Biochemist: The target is a GntR family transcriptional regulator from Carnobacteriaceae: MPIVFNKRDPIYVQVIQDFKEKIAAGVLQPGQQVPSRRELASQYKINPNTVQRAYKEMEAEKLIFTDGNSPSRITEDQSILKAVRREWIDQAVTDFVESIRPIDIPLEEVMGMIQEKMTHSENQPLKEEHHD

The starting nanobody, numbered sequentially, is: QVKLEESGGGSVQAGGSLRLSCAASGHIYSDYSMGWFRQVPGKEREGVARIVNLWESPWYADSVRDRFTISQDNAKNTVYLQMNSLKLEDTAIYYCTLISFERGPGGILKKVWGQGTQVTVSS

Structural biologist: Every structure and binding outcome here is predicted, not measured.

Biochemist: Is binding worse or better with isoleucine in place of the binder's Leu54, arginine in place of Glu102 and Lys110, and valine in place of Leu109?

Structural biologist: Far worse, by prediction. Ile54 keeps the target's Tyr44 but loses Ile3, and the binder shifts. Val109 retains leucine's partners and neither arginine makes steady contact, so no single culprit emerges.

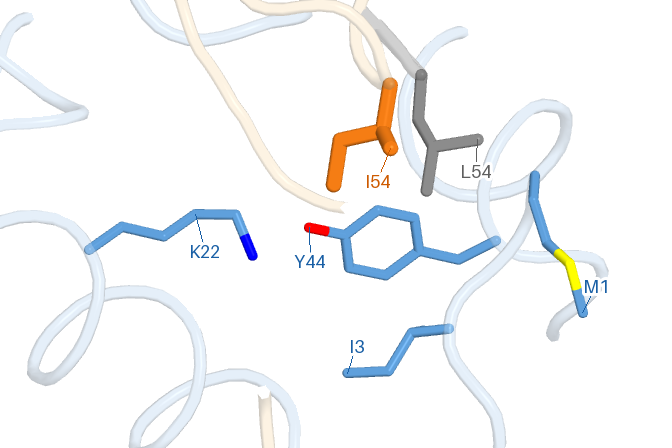
Isoleucine (orange) in place of Leu54 (gray), with target Met1, Ile3, Lys22 and Tyr44 (blue). Dashes in these pictures mark polar contacts in a single prediction; some don't hold up in repeat predictions, and the text doesn't count them.

Biochemist: Could histidine in place of Arg50, threonine in place of Ser57, glutamine in place of Trp59 and phenylalanine in place of Gly107 give a tighter hold?

Structural biologist: No, a looser predicted hold. Gln59 hydrogen-bonds to the target's Gln33 backbone but gives up tryptophan's contact with Gln29. Position 50 leaves target Val27, and binder Pro105 loses its packing.

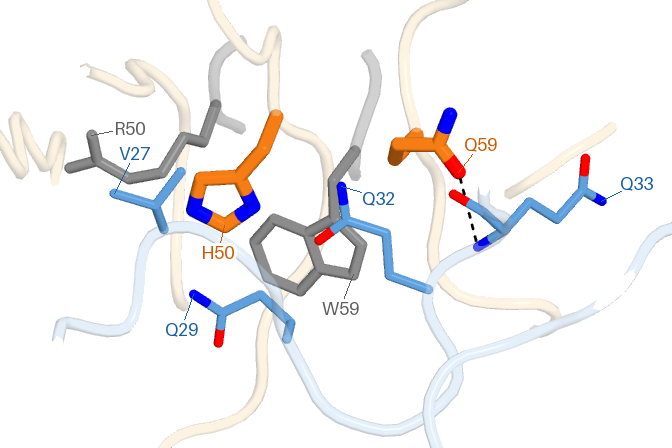
Glutamine and histidine in place of Trp59 and Arg50, with target Val27, Gln29, Gln32 and Gln33.

Biochemist: Is a candidate with alanine in place of Ser33, methionine in place of Leu54, threonine in place of Ile99 and glycine in place of Phe101 an improvement or a regression?

Structural biologist: A large predicted regression, with no reliable placement. Ser33, Ile99 and Phe101 all touch the target's Val27 in the parent sequence, so smaller or more polar replacements may leave it poorly covered.

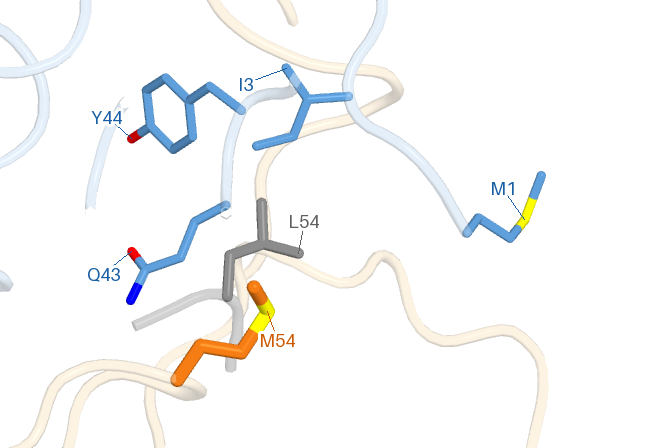
Methionine in place of Leu54, with target Ile3, Gln43 and Tyr44.

Biochemist: What would you anticipate from glutamine in place of Glu56, leucine in place of Ile99, valine in place of Gly106 and phenylalanine in place of Leu109?

Structural biologist: A decline in predicted binding. Gln56 removes a likely repulsion with the target's Glu39, but Leu99 only grazes target Val27, and binder Pro105 loses its contacts as the nanobody moves.

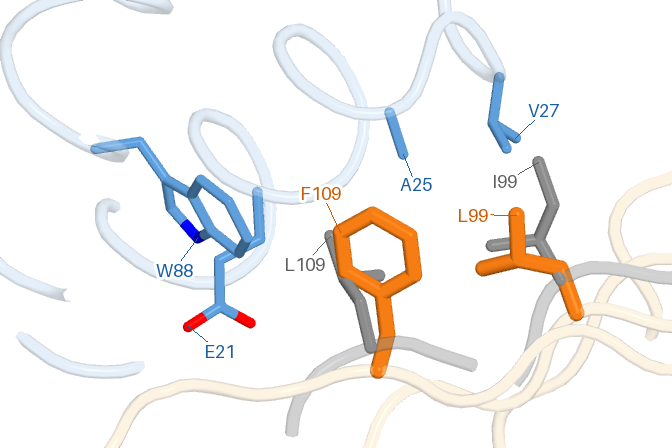
Phenylalanine and leucine in place of Leu109 and Ile99, with target Ala25, Val27 and Trp88.

Biochemist: I'm worried that glutamate in place of Leu54, tyrosine in place of Gly107, isoleucine in place of Leu109 and arginine in place of Lys110 might wreck binding. Should I be?

Structural biologist: Yes, it is predicted to worsen greatly. Position 54 trades packing against the target's Ile3 and Tyr44 for a backbone hydrogen bond to Gln43. Charge may suit that nonpolar patch poorly.

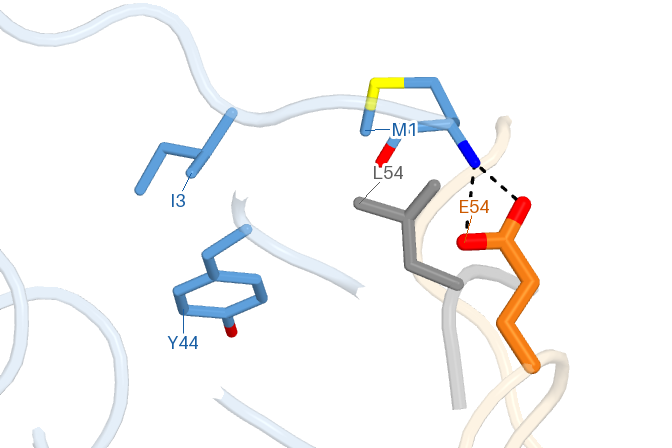
Glutamate in place of Leu54, with target Met1, Ile3 and Tyr44.

Biochemist: Are valine in place of Asp31, asparagine in place of Trp59, tyrosine in place of Phe101 and glutamine in place of Lys110 likely to strengthen binding?

Structural biologist: No, modelled binding is much weaker, with no dependable arrangement. Removing Asp31's salt bridge to target Lys22, and Trp59's ring from target Gln29 and Gln32, may contribute.

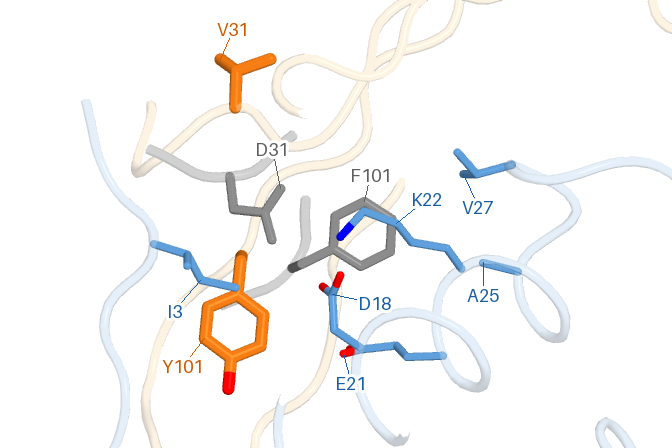
Tyrosine and valine in place of Phe101 and Asp31, overlaid on the parent's pose, with target Glu21, Lys22 and Val27.

Biochemist: Is binding worse or better with threonine in place of Pro58, valine in place of Ile99, alanine in place of Ser100 and asparagine in place of Phe101?

Structural biologist: Better, by prediction, and this becomes the parent sequence. Val99 keeps the target's Val27, Asn101 exchanges packing for a hydrogen bond to Glu21, and binder Trp55 adds packing against target Lys22 and Tyr44. No change can be credited alone.

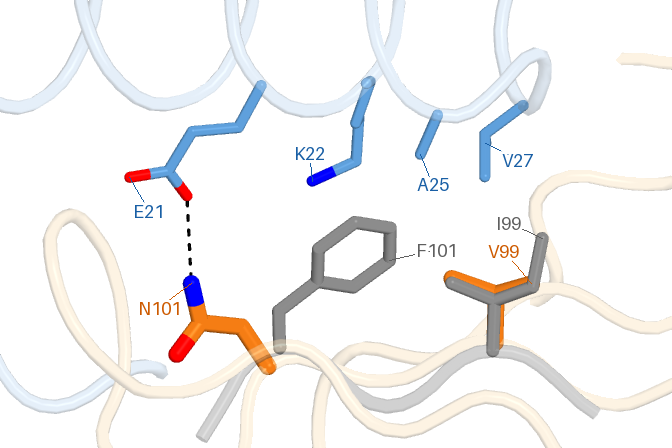
Asparagine and valine in place of Phe101 and Ile99, with target Glu21, Lys22, Ala25 and Val27.

Biochemist: Could glutamine in place of Arg50, glycine in place of Val99, asparagine in place of Gly104 and serine in place of Gly107 tighten the hold?

Structural biologist: No, the computed hold is far looser. Gln50 and Asn104 add hydrogen bonds, but Gly99 and Ser33 no longer pack against the target's Val27. Polar contacts apparently cannot replace that cover.

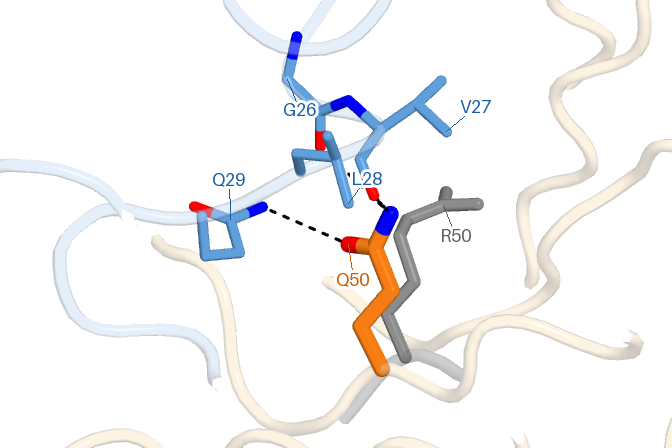
Glutamine in place of Arg50, with target Gly26 through Gln29.

Biochemist: Do tyrosine in place of Ser33, proline in place of Arg50, isoleucine in place of Val52 and glycine in place of Leu109 bring improvement or regression?

Structural biologist: A large predicted regression. The binder shifts, Tyr33 loses the target's Val27, Pro50 only brushes it, and Gly109 loses Trp88. Tyrosine may be too bulky, and proline may distort its strand.

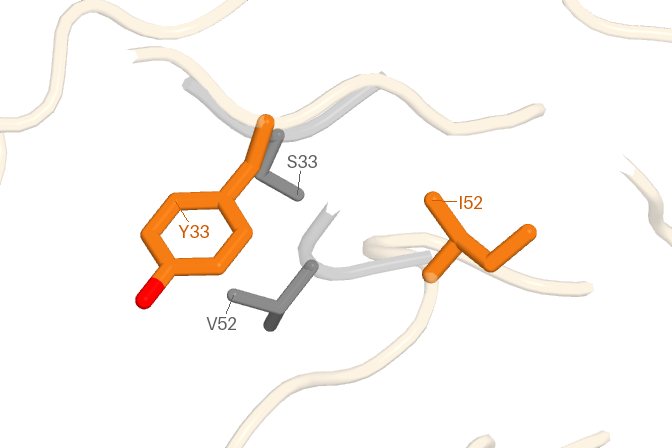
Isoleucine and tyrosine in place of Val52 and Ser33, with the parent overlaid on the new pose.

Biochemist: What would you expect from methionine in place of Ser30 and Arg103, threonine in place of Trp55 and lysine in place of Asn101?

Structural biologist: A steep predicted decline, with no trustworthy placement. The parent's Trp55 nestles among target residues including Phe19, Leu28, Val34, Pro35 and Leu40, and hydrogen-bonds to Tyr44. Threonine probably cannot fill that pocket, though the other changes may also matter.

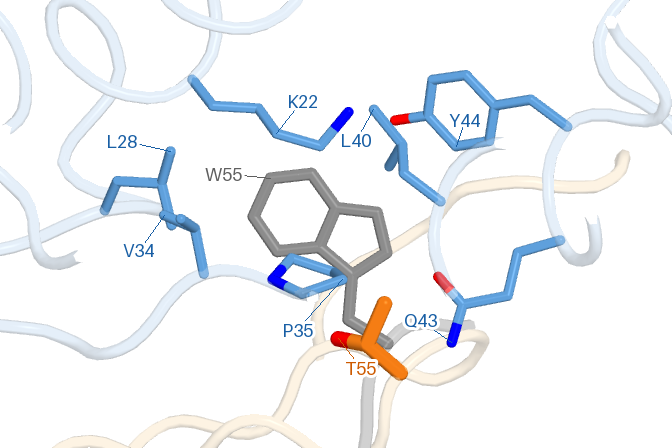
Threonine in place of Trp55, overlaid on the parent's pose, with target Leu28, Val34, Pro35, Leu40 and Tyr44.

Biochemist: Should I worry about threonine in place of Ser57, isoleucine in place of Asn101 and Gly107, and valine in place of Leu109?

Structural biologist: No, they are predicted to enhance binding, and all join the parent sequence. In a shifted pose, Thr57 keeps serine's hydrogen bonds and adds packing against the target's Gln33 and Pro35. Along the target's helix, Ile101 covers Glu21, Lys22, Ala25 and nearby Val27. Ile107 reaches target Glu21 and Trp88, while Val109 moves to Ala25. The added nonpolar contact plausibly helps.

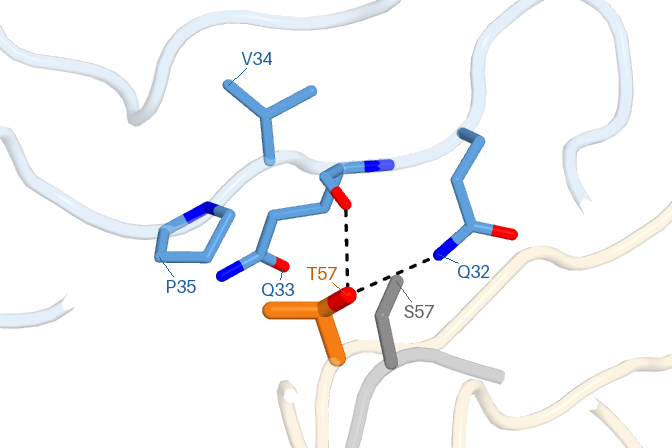
Threonine in place of Ser57, with target Gln32 through Pro35.

Biochemist: Are serine in place of Thr57, proline in place of Thr58, isoleucine in place of Val99 and arginine in place of Ile107 likely to strengthen binding?

Structural biologist: No, predicted binding weakens. Arg107 gains a salt bridge to the target's Glu21, but positions 57 and 58 lose their backbone hydrogen bonds to its Gln32–Gln33 loop. Proline, rigid and lacking an amide hydrogen, probably pairs poorly there.

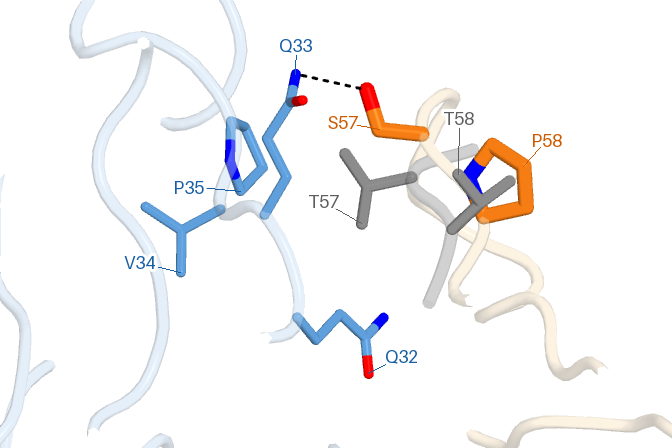
Serine and proline in place of Thr57 and Thr58, with target Gln32 through Pro35.

Biochemist: Is binding worse or better with threonine in place of Ser33, isoleucine in place of Thr58, lysine in place of Trp59 and glycine in place of Arg103?

Structural biologist: Far worse, as modelled. Thr33 preserves serine's contacts, but Ile58 loses the backbone bonds and Lys59 the packing along the target's loop. Gly103 also forfeits salt bridges to target Asp18 and Glu21.

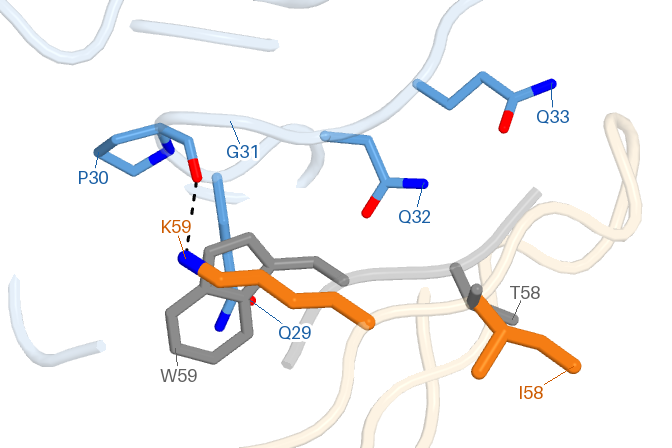
Lysine and isoleucine in place of Trp59 and Thr58, with target Gln29 through Gln33.

Biochemist: Could valine in place of Leu54, glycine in place of Ala100, and lysine in place of Ile101 and Arg103 tighten the hold?

Structural biologist: No, the predicted hold loosens. Lys101 takes over Arg103's salt bridges to target Asp18 and Glu21, but sacrifices isoleucine's packing and sits near the target's positive Lys22, seemingly a poor exchange.

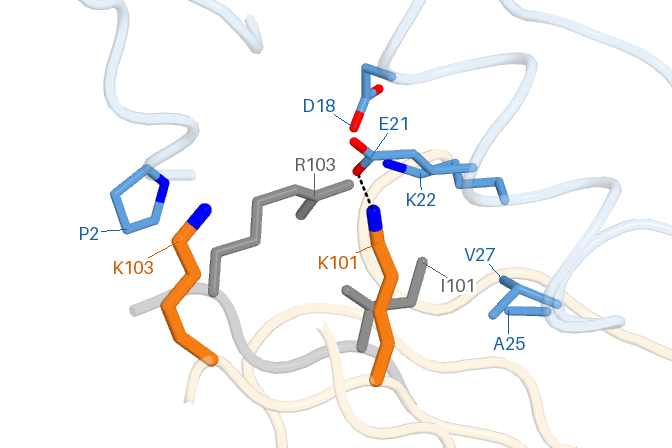
Lysine in place of Ile101 and Arg103, with target Asp18, Glu21, Lys22 and Val27.

Biochemist: Is a candidate with tyrosine in place of Val52 and Val112, isoleucine in place of Ala100 and arginine in place of Lys111 an improvement or a regression?

Structural biologist: A large computed regression. Tyr52 reaches the target's Lys22 and Val27, but the binder shifts, Thr57 leaves target Pro35 and Thr58 loses its bond to Gln32. The larger ring may displace these neighbours.

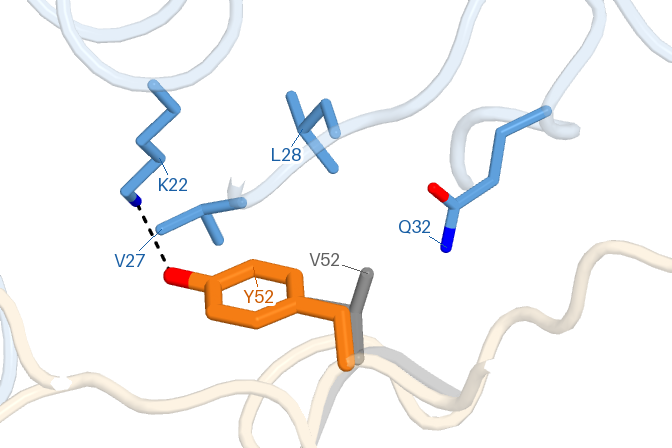
Tyrosine in place of Val52, with target Lys22, Val27, Leu28 and Gln32.

Biochemist: What would you anticipate from asparagine in place of Arg50, leucine in place of Val52, proline in place of Thr57 and valine in place of Ile101?

Structural biologist: A sharp predicted decline, without a reliable structure to explain it. Proline would presumably disrupt Thr57's hydrogen bonds to target Gln32 and Gln33, and Val101 offers less packing surface.

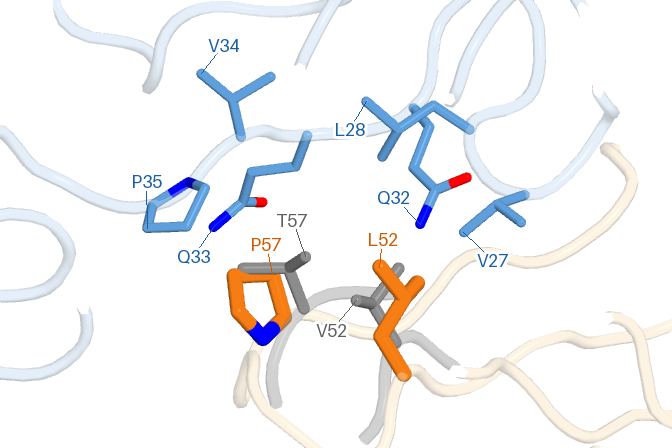
Proline and leucine in place of Thr57 and Val52, with target Leu28, Gln32, Gln33 and Pro35.

Biochemist: Which candidate is best overall?

Structural biologist: The one carrying Thr57, Thr58, Val99, Ala100, Ile101, Ile107 and Val109. Its predicted binding is far better than the starting design's, with moderate confidence in the interface: QVKLEESGGGSVQAGGSLRLSCAASGHIYSDYSMGWFRQVPGKEREGVARIVNLWETTWYADSVRDRFTISQDNAKNTVYLQMNSLKLEDTAIYYCTLVAIERGPGIIVKKVWGQGTQVTVSS

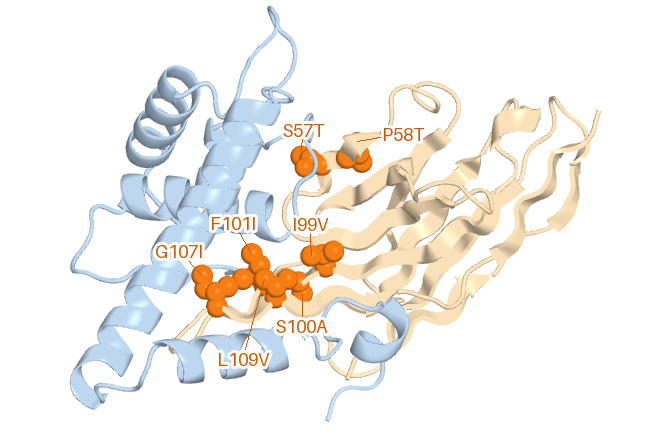
The final complex, with the target pale blue, the binder pale orange and changed side chains as orange spheres.

Biochemist: What does this target want from a binder?

Structural biologist: The predictions favor a large aromatic, Trp55, in the target's nonpolar pocket, with Leu54 against Tyr44. Along the target's Gln29–Pro35 loop, they favor hydrogen-bonding threonines at binder positions 57 and 58 beside Trp59's broad ring. Target Val27 suits a compact cover of Ser33, Val99 and Ile101, while the adjoining helix suits nonpolar Ile107 and Val109, with Arg103 meeting its acidic residues.

Because the changes come in groups, these preferences are inferences. The predictions argue against shrinking the binder's Trp55 or Trp59, charge at 54 or 101, tyrosine at 33 or 52, glycine at 99 and proline at 57 or 58, and against trading nonpolar packing for new charges.